# Mutating a minibinder against a Mor transcription activator domain protein

The surface covered by the binder combined a largely hydrophobic helical patch with a stretch rich in arginine and lysine near the target's C terminus. The target was a Mor transcription activator domain-containing protein from Xanthomonadaceae, and the binder was a helical minibinder of 88 residues.

Target sequence: MAEDTKAEELTDALRDAFAANLRTAVAGLPAHQALQLADTLCRVQLDMLAGKRVTYKASKAIDGEAIAEDWRRGKTIQEIVEQHGCSRVTAYRYHPNKRTRKNKAA

Starting binder: SQEDIKEYYIGQLEELMRRAEAGEDVAEIGREFIEVLEEILVNVDFNPGEESVVEMILELADIQLRAGDLSREDLELFISITIRVLQN

All structures and effects on binding were computed, and none was tested by experiment. Each set of mutations was made on the working design, meaning the best binder up to that point. Residues belong to the binder unless assigned to the target.

## Thr38 and Tyr41

Threonine in place of Glu38 and tyrosine in place of Leu41, both in helix 2, were predicted to stabilize the complex greatly. The starting binder could not be placed reliably on the target. Now both new residues rested against the target's Tyr92. Tyr41 also lay against target residues Arg93 and Lys98, hydrogen bonding to the latter through its backbone. An aromatic ring suits such long basic side chains, although either mutation could have driven the gain. This became the working design.

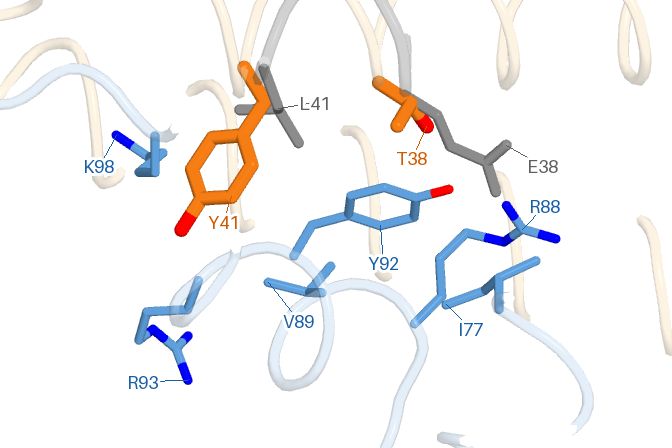
Tyrosine in place of Leu41 and threonine in place of Glu38 near target Tyr92, Arg93 and Lys98, with old side chains gray, new ones orange and target residues blue. Each close-up shows one of several predicted models, with close polar atoms joined by dashes; the text follows the consensus of the predictions, so the two can differ.

## Pro50

Proline in place of Glu50 was expected to give a stronger binder and was kept. This position, early in helix 3, traded a salt bridge with the target's Arg101 for a glancing contact with its Ala25. Arg84 gained packing against target Val26 and Gly28, while Asn88 left that valine. Proline often fits a helix's first turn and may have steadied it.

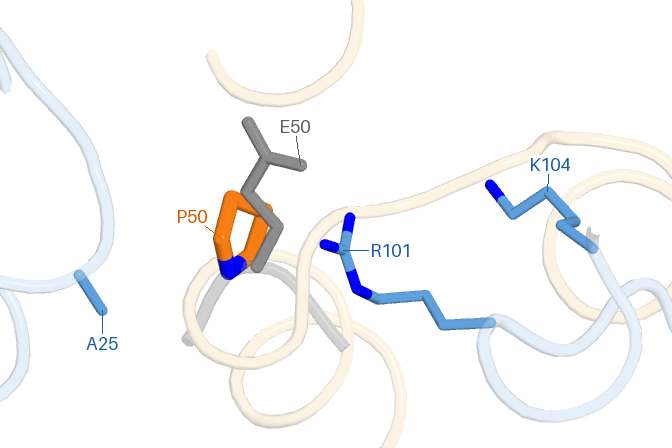
Proline in place of Glu50, with target Ala25 and Arg101.

## Phe41 and Tyr55

Phenylalanine in place of Tyr41 and tyrosine in place of Glu55 were predicted to destabilize the complex severely. Phe41 still met the target's Tyr92 and Lys98, but lost the backbone hydrogen bond and the contact with target Arg93. In helix 3, Tyr55 stayed against target Val89 without replacing the salt bridge to Arg93. Both mutations thus withdrew from one arginine, a plausible cause of the loss, and neither was kept.

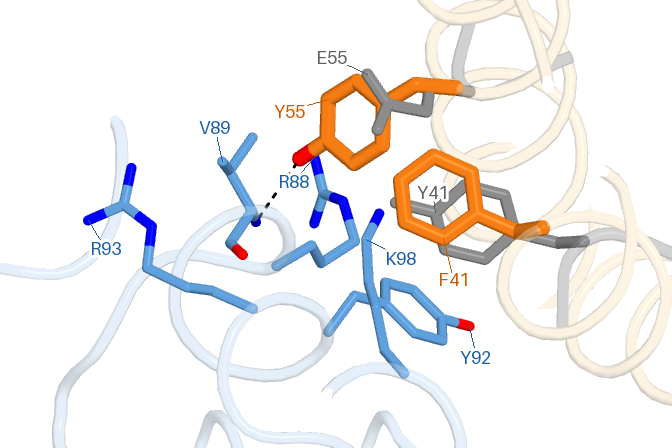
Phenylalanine in place of Tyr41 and tyrosine in place of Glu55, with target Val89, Tyr92 and Arg93.

## Arg41 and Thr81

With arginine in place of Tyr41 and threonine in place of Ile81, the design was expected to be a much weaker binder and was dropped. Arg41 found no stable partner, perhaps repelled by the basic surface, and neighboring helix 2 contacts disappeared. In helix 4, Ile81 had fitted against the target's Leu29, Gln33 and Leu37, whereas the smaller, polar threonine only hydrogen bonded to that glutamine.

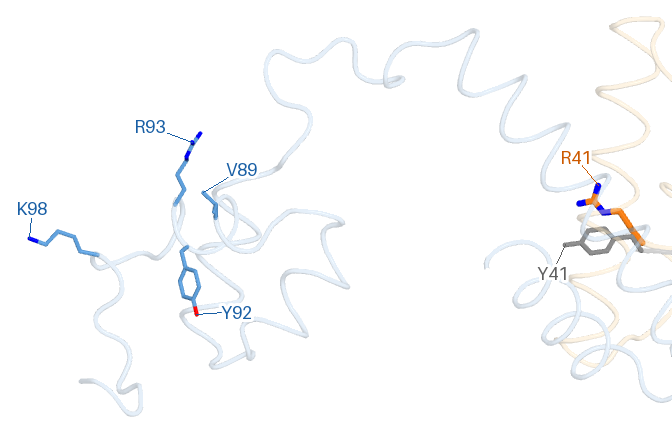
Arginine in place of Tyr41, with target Tyr92, Arg93 and Lys98.

## Phe2, Phe50, Asp51 and Tyr58

Phenylalanine in place of both Gln2 and Pro50, aspartate in place of Glu51 and tyrosine in place of Leu58 were predicted to destabilize the complex greatly. Glu51 had paired with the target's Lys98, and Leu58 had rested on its Val89. The mutated binder had no reliable placement, so contacts could not identify a cause. The set was discarded.

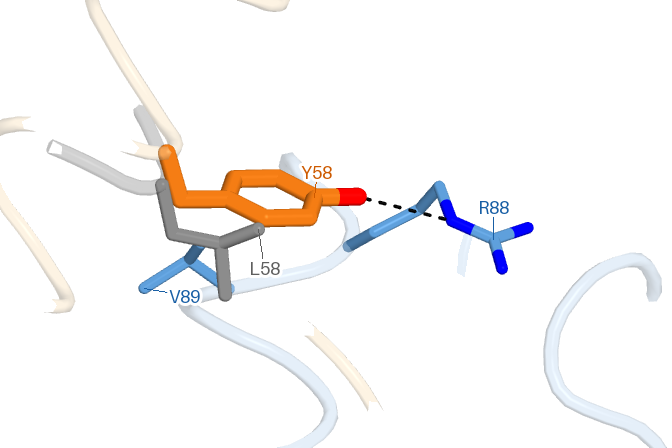
Tyrosine in place of Leu58, with target Arg88 and Val89.

## Arg58

Arginine in place of Leu58 was expected to make a far weaker binder. This helix 3 side chain still reached the target's Val89 but brought a positive charge close to its Arg88, and Ile34, Tyr41 and Val42 each lost packing. Repulsion probably disturbed the fit of helix 2 as well. Leucine stayed.

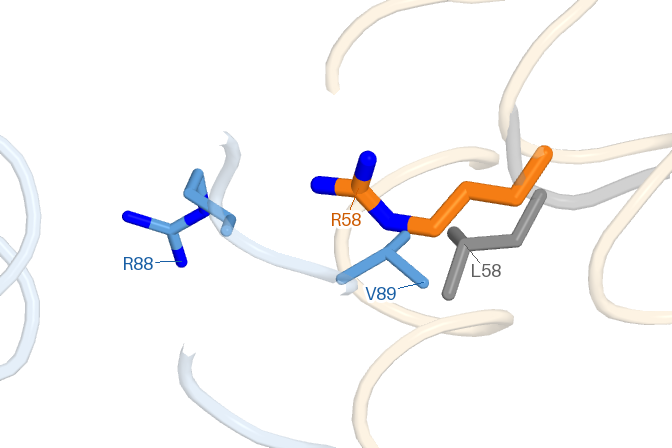
Arginine in place of Leu58, with target Arg88 and Val89.

## Leu64 and Trp78

Leucine in place of Gln64 and tryptophan in place of Phe78 were predicted to stabilize the complex and were carried forward. Their target partners were unchanged: Val44 for Leu64 in helix 3, and Leu37 and Thr40 for Trp78 in helix 4. A less polar side chain and a broader ring may have covered this hydrophobic patch better. Nearby, Asp74 exchanged a salt bridge with target Arg43 for a hydrogen bond to target Gln36.

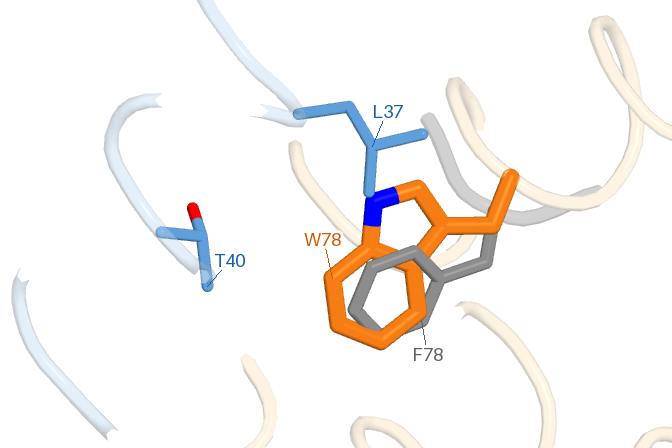
Tryptophan in place of Phe78, with target Leu37 and Thr40.

## Val5 and Pro66

A stronger binder was expected from valine in place of Ile5 and proline in place of Arg66, and both joined the working design. These positions, in helices 1 and 3, had no lasting target contact before or after, so the effect was presumably indirect. Among other shifts, Asp62 regained a salt bridge with the target's Arg88, and Leu77 returned to its Leu37.

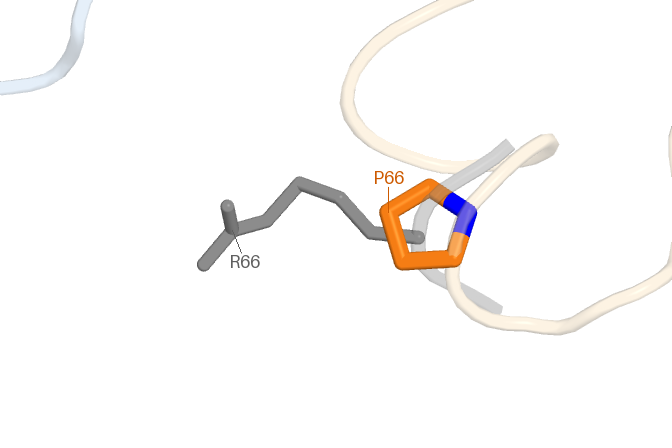
Proline in place of Arg66, with no target residue close enough to draw.

## Ser25

Serine in place of Asp25 left the predicted stability essentially unchanged. Neither side chain engaged the target from this loop, and new contacts at Tyr41 and Asn43 brought no evident benefit. The working design kept aspartate.

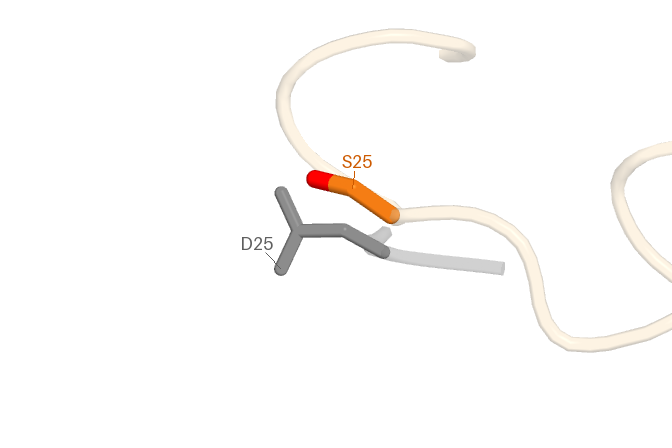
Serine in place of Asp25, with no target residue nearby.

## Ala44 and Tyr88

Alanine in place of Val44 and tyrosine in place of Asn88 were predicted to destabilize the complex and were not adopted. Loop position 44 only grazed the target's Arg101 either way. At the binder's C terminus, Asn88 had hydrogen bonded to the backbone of target Ala27, while tyrosine merely leaned on that residue, possibly a poor exchange.

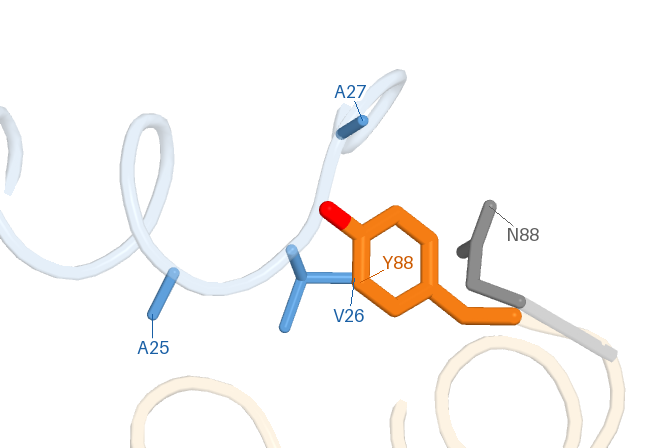
Tyrosine in place of Asn88, with target Val26 and Ala27.

## Ala7

With alanine in place of Glu7, the binder was expected to be neither stronger nor weaker. This helix 1 position lay outside the interface with either residue, and the mutation was not retained.

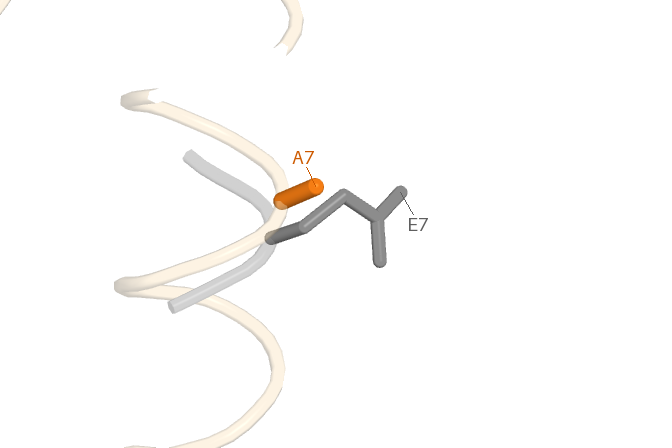
Alanine in place of Glu7, with no target residue in range.

## Lys59 and Ala62

Lysine in place of Glu59 and alanine in place of Asp62 were predicted to destabilize the complex sharply. Position 59 remained against the target's Val89, but Ala62 could not form the salt bridge to its Arg88, and Thr38 lost a hydrogen bond to the same arginine. Making helix 3 more positive probably spoiled its match to the basic surface. Both acids stayed.

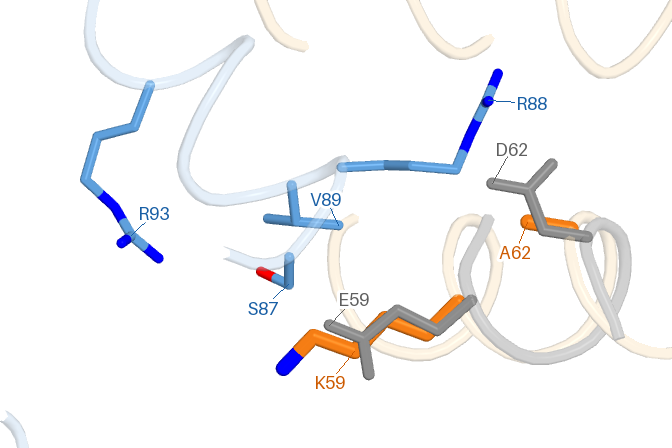
Lysine in place of Glu59 and alanine in place of Asp62, with target Arg88, Val89 and Arg93.

## Val29, Ile41, Ala49 and Gln88

Valine in place of Ile29, isoleucine in place of Tyr41, alanine in place of Gly49 and glutamine in place of Asn88 were expected to yield a much weaker binder and were rejected. Position 29 stayed off the interface, while Ala49 and Gln88 added packing along target Ala25 to Ala27. Ile41 kept the backbone hydrogen bond and the contact with target Tyr92, but no longer lay against target Arg93 and Lys98. That made the missing tyrosine a likely, though unproven, cause.

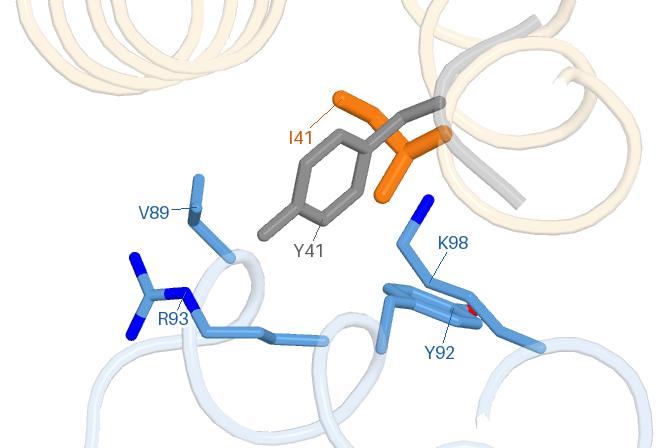
Isoleucine in place of Tyr41, with target Tyr92, Arg93 and Lys98.

## Glu38 and Ala49

Glutamate in place of Thr38 and alanine in place of Gly49 were predicted to destabilize the complex. Glu38 replaced a hydrogen bond to the target's Arg88 with a salt bridge and added a hydrogen bond to its Tyr92, while Ala49 sat more firmly against target Ala25. These apparently favorable contacts did not explain the result. The working design was unchanged.

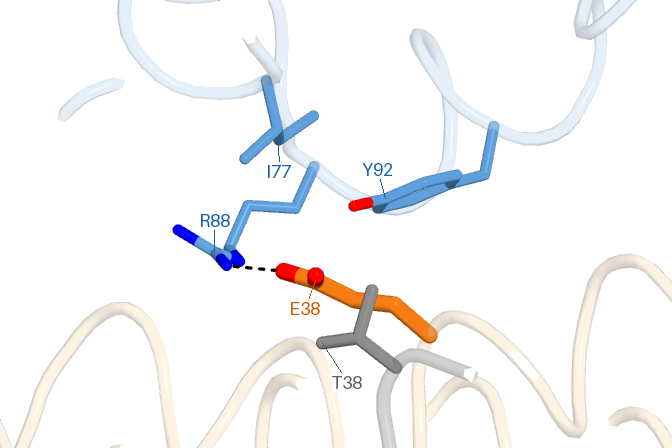
Glutamate in place of Thr38, with target Arg88 and Tyr92.

## Pro3, Ser25, Asp51 and Ile85

Proline in place of Glu3, serine in place of Asp25, aspartate in place of Glu51 and isoleucine in place of Val85 were expected to produce a stronger binder, and all were kept. Pro3 and Ser25 did not engage the target, and Ser25 alone had been neutral. The shorter Asp51 preserved the salt bridge with target Lys98 and added contact with target Thr100. In helix 4, Ile85 offered a larger side chain to the target's Val26. Either interface change could have helped.

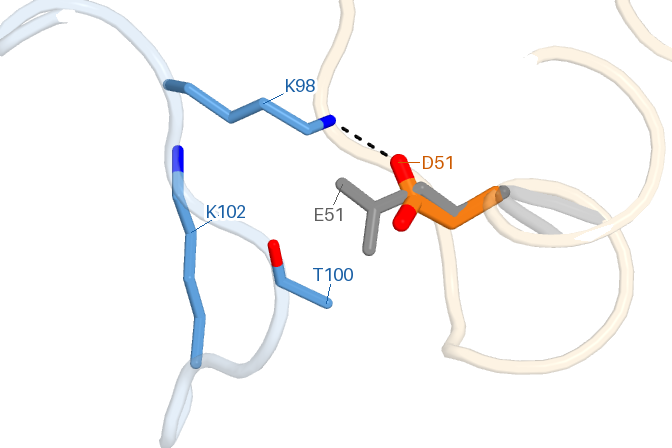
Aspartate in place of Glu51, with target Lys98 and Thr100.

## Tyr45 and Glu62

Tyrosine in place of Asp45 and glutamate in place of Asp62 were predicted to destabilize the complex and were set aside. Loop position 45 exchanged faint contacts with the target's Arg99 and Lys102 for packing against its Ala105. Glu62 kept the salt bridge and added packing with target Arg88, but Thr38 lost its hydrogen bond there. The longer acid may have upset that arrangement, or the loop's lost charge may have mattered.

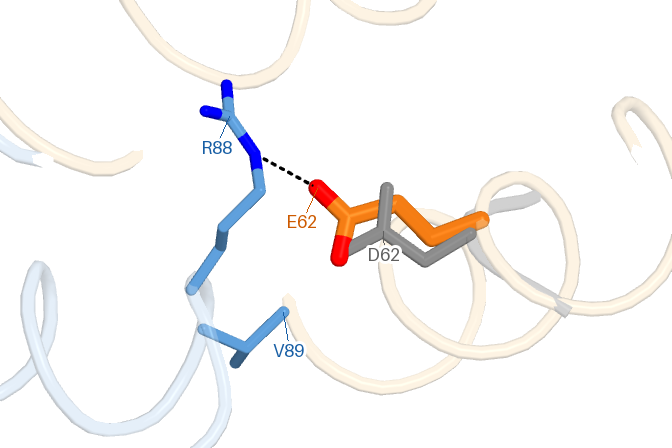
Glutamate in place of Asp62, with target Arg88 and Val89.

## Val49 and Trp73

A far weaker binder was expected with valine in place of Gly49 and tryptophan in place of Glu73. The original residues, in helices 3 and 4, had only brushed the target's Ala25 and Gln36, respectively. Added bulk may have been hard to accommodate, but no dependable model of the complex emerged to show this. Neither mutation was kept.

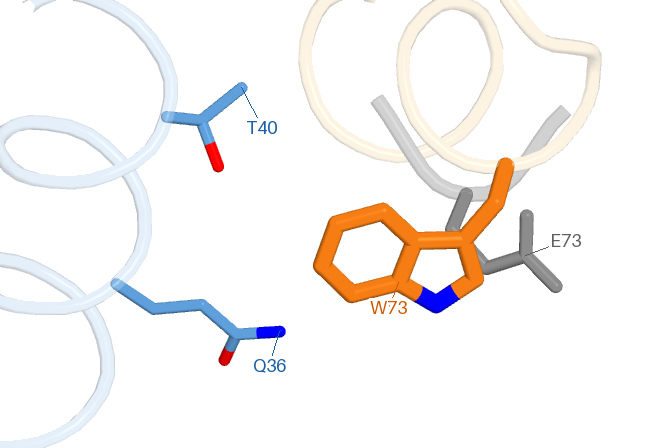
Tryptophan in place of Glu73, with target Gln36 and Thr40.

## Met58 and Ala64

Methionine in place of Leu58 and alanine in place of Leu64 were predicted to destabilize the complex and were discarded. Met58 maintained contact with the target's Val89, but the short Ala64 no longer reached its Val44. Ile57 also left target Leu37, and Glu59 lost a salt bridge with target Arg93. These losses may have outweighed contacts gained elsewhere.

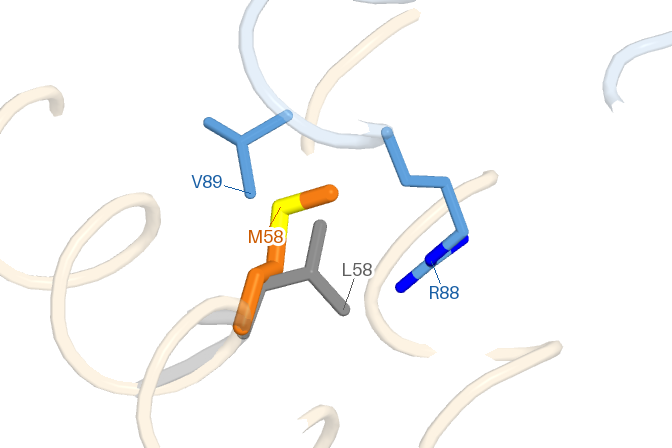
Methionine in place of Leu58, with target Arg88 and Val89.

## The final design and what the target wants

The best design was the one completed by Pro3, Ser25, Asp51 and Ile85. It also carried Val5, Thr38, Tyr41, Pro50, Leu64, Pro66 and Trp78, and was expected to be a much stronger binder than the start, with a confidently modeled interface.

Final binder: SQPDVKEYYIGQLEELMRRAEAGESVAEIGREFIEVLTEIYVNVDFNPGPDSVVEMILELADILLPAGDLSREDLELWISITIRILQN

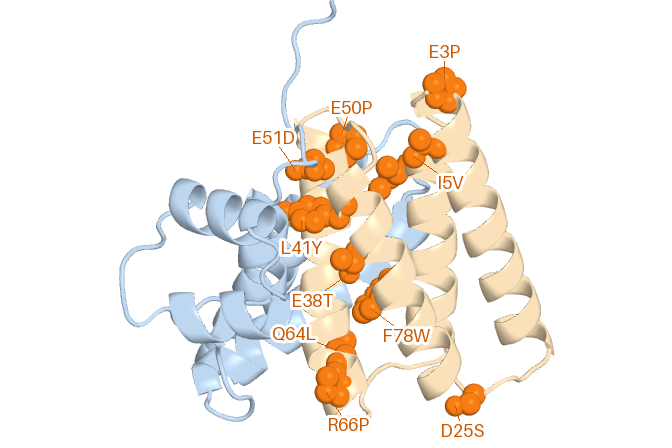
The final complex, with the target pale blue, the binder pale orange and side chains that differ from the start as orange spheres.

On the hydrophobic patch, the predictions favored substantial nonpolar side chains from helices 3 and 4. Val53, Met56 and Ile85 covered the area around target Leu22 and Val26. Leu60, Ile63 and Leu64 met target Val44, while Ile57, Leu77, Trp78 and Ile81 gathered around target Leu37.

On the basic stretch, they favored tyrosine at position 41 against the target's Tyr92, Arg93 and Lys98, a small polar threonine at 38, and leucine at 58 against target Val89. Acids matched the surrounding charges: Asp51 paired with target Lys98, Glu55 and Glu59 with target Arg93, and Asp62 with target Arg88.

The clearest thing to avoid was positive charge beside the target's Arg88. Designs that replaced Tyr41, removed those acids, shortened Leu64 or Ile81, or enlarged Gly49 were also predicted to bind more weakly, although each of those changes was tried only alongside other mutations.